Side-chain edits in a nanobody designed against a non-heme iron oxygenase ferredoxin subunit

The target is a non-heme iron oxygenase ferredoxin subunit from Betaproteobacteria.

Target sequence: MNTNWTDLMPLTDSFEGEVVRVELANKNLAIYQINGKVYCTDNQCTHGNALLSDGVIDGYEIECPFHQGRFDIRDGRVMCDPAEKALKSYPILIKEDRIWVDLN

Starting nanobody, numbered sequentially along the chain: QVQLQESGGGLVQAGGSLRLSCAASGSISGMYLVGWYRQAPGKEREQVAGILSSGRTNYADSVKGRFTISRDNDTVYLQMNSLKPEDTAVYYCAAAKSWISNLPDNVDYWGQGTQVTVSS

All structures and changes in binding described here are computed predictions, and none has been observed experimentally.

The first mutant has phenylalanine in place of Gly30 in the nanobody's CDR1 and valine in place of Ile100 in CDR3. Predicted binding is far weaker than for the starting design, which remains the baseline. Gly30 only grazes the target's Glu96 and Asp97, while Ile100 rests against its Trp5 and Leu93. The mutant cannot be placed reliably on the target; added bulk at 30 or reduced hydrophobic contact at 100 could be responsible.

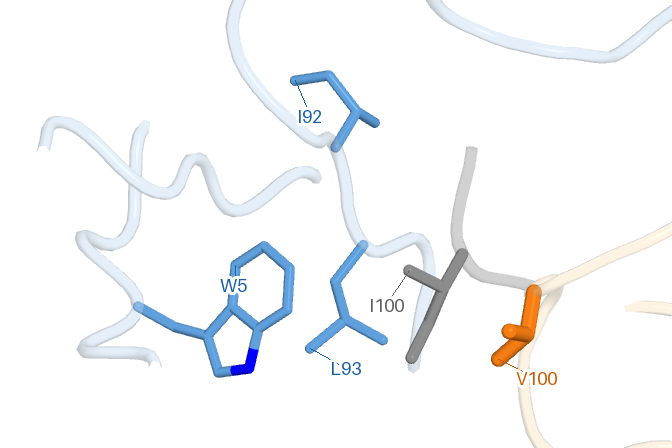
Valine in place of Ile100, overlaid on the baseline pose near target Trp5 and Leu93, with the old side chain gray, the new one orange and target residues blue. Dashes in these pictures mark polar contacts in a single prediction; only those that persist from model to model count as bonds in the text.

With lysine in place of Tyr32 in CDR1 and isoleucine in place of Trp99 in CDR3, the mutant underperforms severely in silico. Both original rings lie against the target's Ile94. Tyr32 also hydrogen-bonds to the backbone of target Gly36, and Trp99 covers target Lys37, Val38 and Tyr39. No dependable binding mode emerges, and the cost of losing each ring cannot be separated.

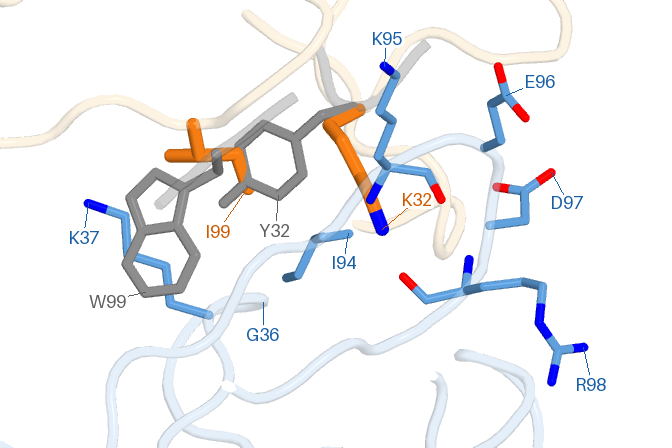
Lysine in place of Tyr32 and isoleucine in place of Trp99, overlaid on the baseline pose near target Gly36, Lys37 and Ile94.

Glycine in place of Ser98 and valine in place of Leu103, both in CDR3, come out far behind in the prediction. Ser98 normally touches the target's Lys95, and Leu103 its Met1. The mutant's position is uncertain, perhaps because glycine loosens the loop or valine has less reach.

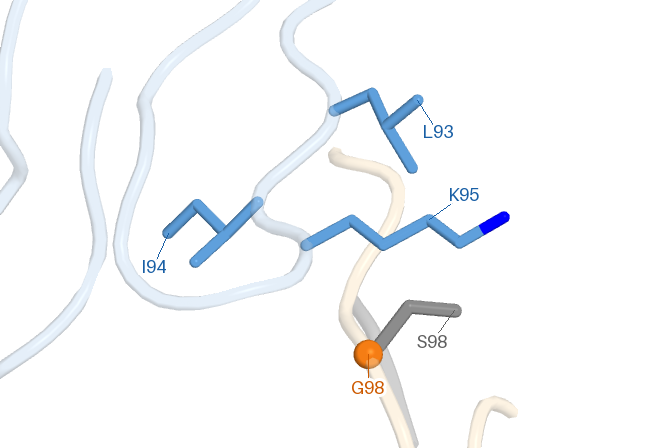
Glycine in place of Ser98, with target Leu93, Ile94 and Lys95.

The modelled interface deteriorates sharply with tryptophan in place of Ser101 in CDR3. The serine fits against the target's Tyr39 and Ile92, pairing backbone to backbone with Ile92 and hydrogen-bonding further to that residue's main chain. No trustworthy complex is obtained with tryptophan, whose large ring probably prevents so close an approach.

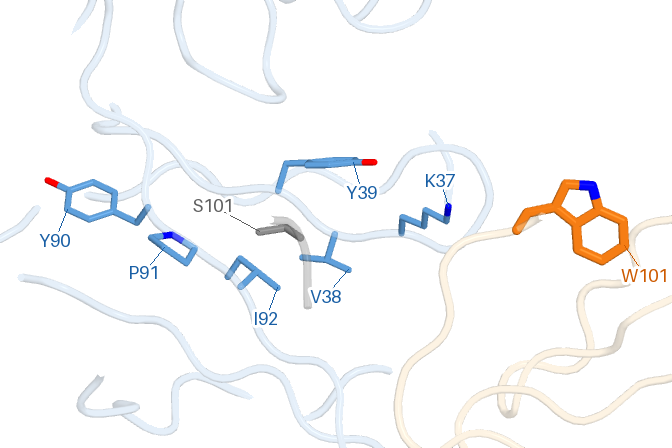
Tryptophan in place of Ser101, overlaid on the baseline pose near target Tyr39, Pro91 and Ile92.

Glycine in place of Tyr32 makes predicted binding much weaker. Removing the side chain takes away both the ring that meets target Ile94 and the hydroxyl available to target Gly36. This edit alone leaves the binding mode unresolved, suggesting that the tyrosine helps seat the nanobody.

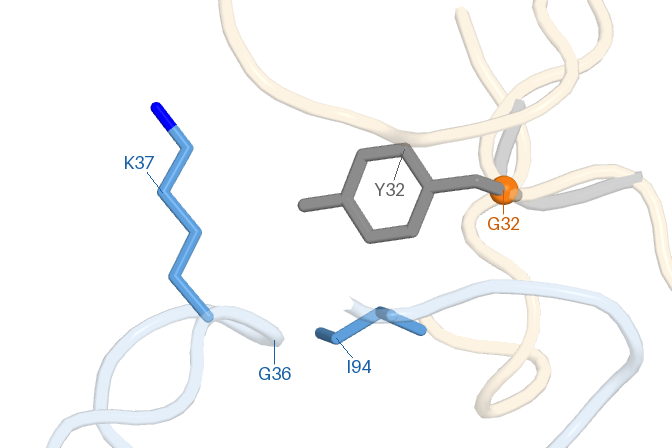
Glycine in place of Tyr32, overlaid on the baseline pose near target Gly36, Lys37 and Ile94.

A mutant with leucine in place of Tyr32 underperforms by a wide margin in silico. Leucine could in principle offer a nonpolar surface to target Ile94, yet no convincing arrangement is found. Hydrophobicity alone seems insufficient without tyrosine's flat shape, length or hydroxyl.

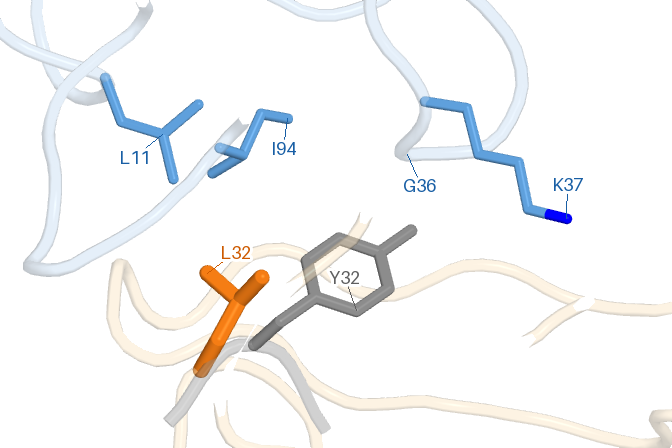
Leucine in place of Tyr32, with target Leu11, Gly36, Lys37 and Ile94.

With tyrosine in place of Asp105 in CDR3, the modelled interaction gets much weaker. The aspartate forms a salt bridge with the target's Lys37, which a neutral ring cannot reproduce. The mutant has no well-defined position, plausibly because of the lost charge, the extra bulk or both.

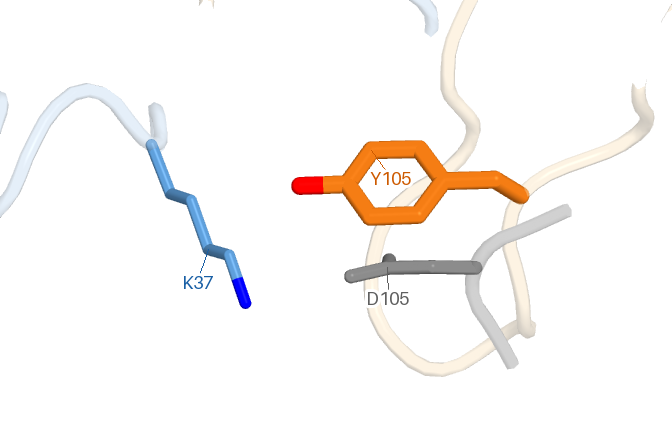
Tyrosine in place of Asp105, with target Lys37.

Alanine in place of Gly30, together with threonine in place of Tyr32, comes out far behind in the prediction and cannot be positioned with confidence. Threonine is probably too short to replace the tyrosine's contacts with target Gly36 and Ile94. That would fit the earlier edits at 32, although the alanine may contribute.

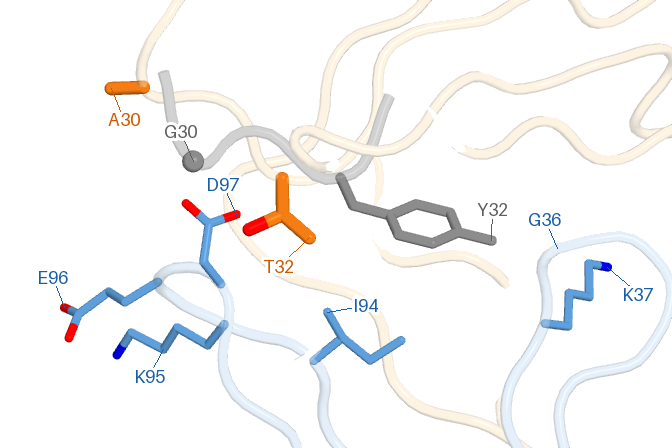
Alanine in place of Gly30 and threonine in place of Tyr32, with target Gly36, Ile94, Glu96 and Asp97.

For proline in place of Ser98, predicted binding is far weaker. The serine lies against target Lys95, directly before Trp99, whose backbone hydrogen-bonds to that of target Ile94. No reliable complex results, possibly because proline's ring restricts the loop just where it must align with the target strand.

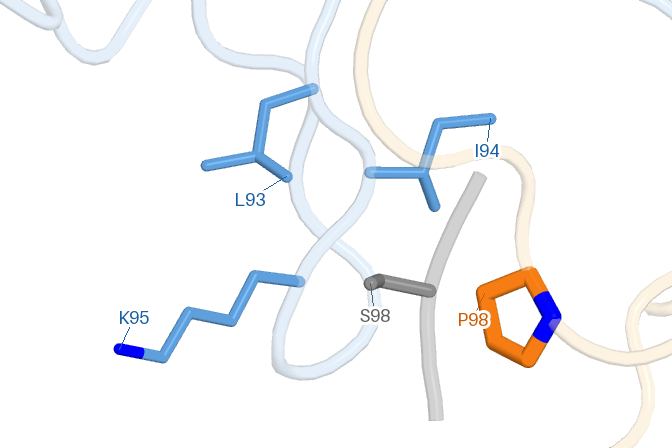
Proline in place of Ser98, with target Leu93, Ile94 and Lys95.

The modelled interface deteriorates greatly with valine in place of Leu52 in CDR2 and arginine in place of Ile100. Valine shortens the side chain that meets target Gly36, while arginine brings a charge toward the nonpolar Trp5 and Leu93 of the target. Either could explain why the mutant finds no clear binding mode.

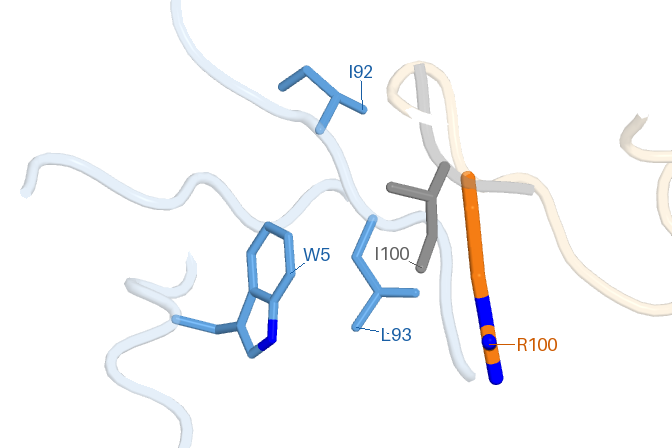
Arginine in place of Ile100, with target Trp5, Ile92 and Leu93.

Threonine in place of Arg56 in CDR2 outperforms the starting design in silico, and this mutant becomes the baseline. The arginine forms a salt bridge with target Glu16 and both touches and hydrogen-bonds to target Asn35, whereas threonine only brushes these residues and Gly36. The contacts do not explain the gain, though a long, flexible side chain may be costly to hold here.

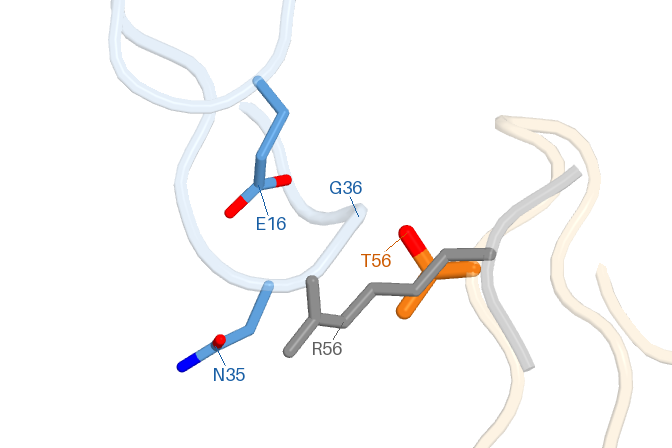
Threonine in place of Arg56, with target Glu16, Asn35 and Gly36.

With glutamate in place of Ser98, the modelled interaction gets stronger, and the edit joins Thr56 in the baseline. Glutamate keeps the contact with target Lys95, adds a salt bridge to it and reaches target Leu93. Its length and negative charge appear to suit this site, without the backbone restriction of proline.

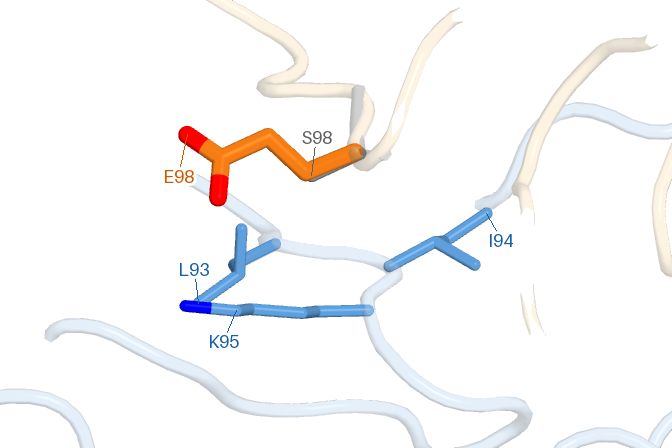
Glutamate in place of Ser98, with target Leu93, Ile94 and Lys95.

A mutant carrying proline in place of Asp105 comes out behind the baseline in the prediction. The salt bridge to target Lys37 disappears, and proline makes no lasting contact of its own. The nanobody's Thr56 now settles against target Gly36, apparently without compensating. Together with the tyrosine result, this points to a preference for negative charge at 105.

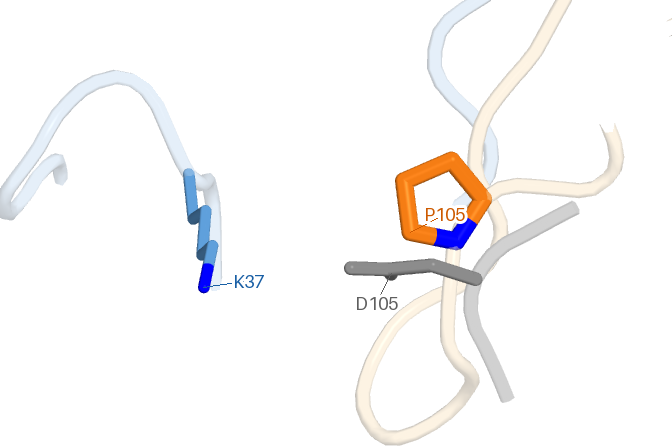
Proline in place of Asp105, with target Lys37.

Asparagine in place of Gly30 and serine in place of Ile100 give much weaker predicted binding, with no dependable placement. A small polar serine would cover little of target Trp5 and Leu93. However, the asparagine, introduced near target Glu96 and Asp97, may share the responsibility.

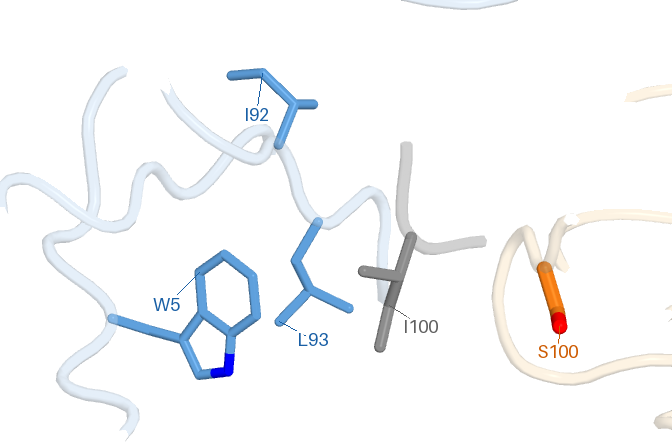
Serine in place of Ile100, overlaid on the baseline pose near target Trp5, Ile92 and Leu93.

With isoleucine in place of Thr56, the mutant underperforms in silico. Isoleucine presses against target Glu16, which threonine scarcely reaches, and the nanobody's Tyr32 regains a hydrogen bond to the Gly36 backbone that the baseline lacks. The added contacts do not account for the decline; a nonpolar group may simply be a poor neighbor for the glutamate.

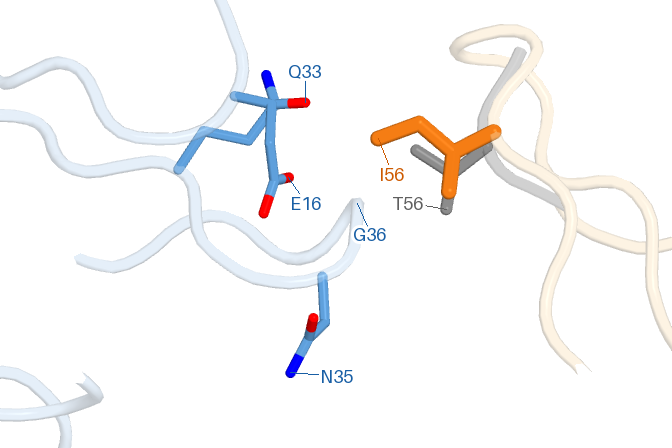
Isoleucine in place of Thr56, with target Glu16, Gln33, Asn35 and Gly36.

The modelled interface improves with lysine in place of Gly30 and glutamate in place of Lys97 in CDR3, and both edits enter the baseline. Lys30 lies against target Glu96, which glycine hardly touched, although no salt bridge is seen. Glu97, like the lysine before it, only skims target Ile94, Lys95 and Glu96. A better charge match to Glu96 or Lys95 is plausible, but neither edit can be credited alone.

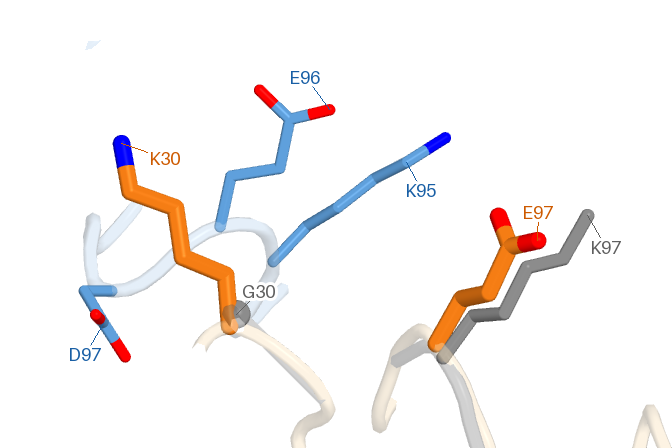
Lysine in place of Gly30 and glutamate in place of Lys97, with target Lys95, Glu96 and Asp97.

Aspartate in place of Lys30, combined with asparagine in place of Ser101, comes out far behind in the prediction. The mutant's binding mode is undetermined. Aspartate could repel target Glu96, and asparagine could crowd the close fit against target Tyr39 and Ile92.

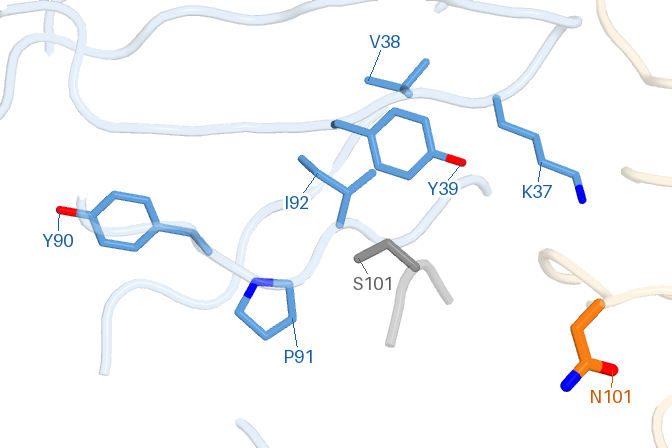
Asparagine in place of Ser101, overlaid on the baseline pose near target Tyr39, Pro91 and Ile92.

With tyrosine in place of Thr56 and leucine in place of Ser101, the modelled interaction gets far weaker. Thr56 by now rests on target Asn35, and Ser101 remains hydrogen-bonded to the backbone of target Ile92. Both replacements are bulkier and leucine has no hydroxyl, but with no reliable structure their effects cannot be told apart.

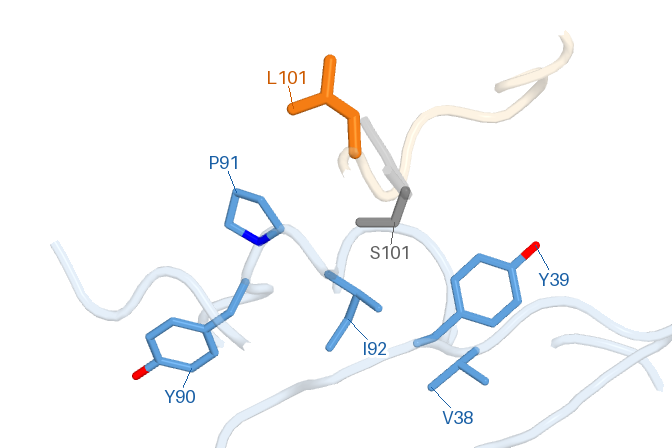
Leucine in place of Ser101, with target Tyr39, Pro91 and Ile92.

Predicted binding is weaker with phenylalanine in place of Trp99, so the baseline stands. Phenylalanine touches the same target residues, Lys37, Val38, Tyr39 and Ile94, and keeps the backbone hydrogen bond with Ile94. The contact pattern therefore does not explain the loss, though the smaller ring probably covers this surface less fully.

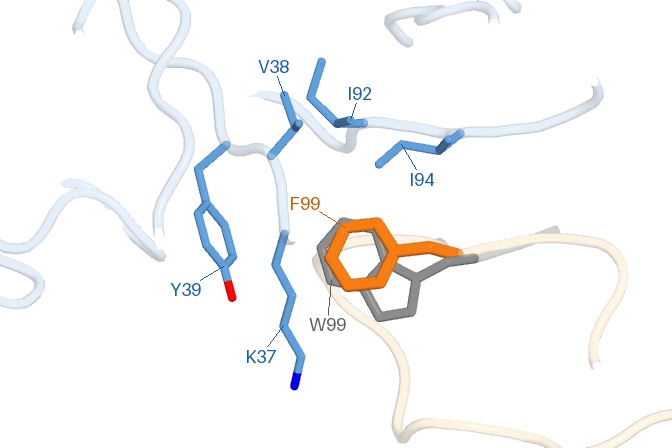
Phenylalanine in place of Trp99, with target Lys37, Val38, Tyr39 and Ile94.

The best design overall carries Lys30, Thr56, Glu97 and Glu98. It far outperforms the starting nanobody in silico, and its interface is predicted with confidence.

Final sequence: QVQLQESGGGLVQAGGSLRLSCAASGSISKMYLVGWYRQAPGKEREQVAGILSSGTTNYADSVKGRFTISRDNDTVYLQMNSLKPEDTAVYYCAAAEEWISNLPDNVDYWGQGTQVTVSS

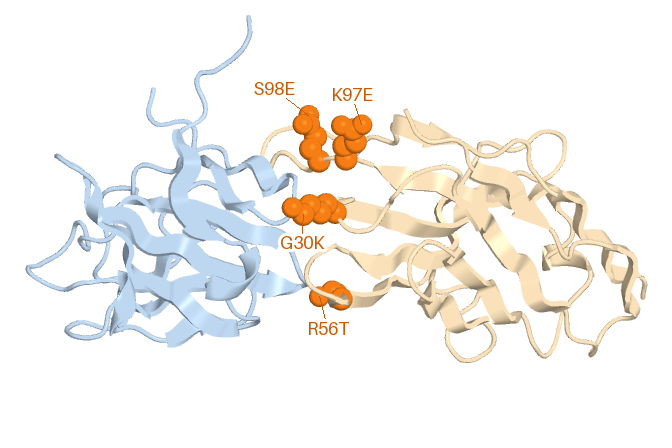
The whole final complex, with the target pale blue, the nanobody pale orange and side chains that differ from the start as orange spheres.

The predictions favor a binder whose CDR3 pairs with the target's strand from Ile92 to Lys95, through the backbones of Trp99 and Ser101. Position 99 prefers tryptophan's broad ring and position 101 a small serine, while Tyr32 supplies an aromatic contact with target Ile94. Isoleucine at 100 appears suited to target Trp5 and Leu93, although it was never edited alone. Around this core, the models favor acidic residues at 98 and 105, facing target Lys95 and Lys37, and a compact polar threonine at 56. Lys30 and Glu97 are supported only as a pair.

The same predictions argue against proline at 98, loss of the acid at 105, non-aromatic residues at 32, a smaller ring at 99 and bulk at 101. At position 56, arginine and isoleucine both make more contact with target Glu16 than threonine does, yet give weaker predicted binding, so an added contact is not in itself a reason to keep an edit.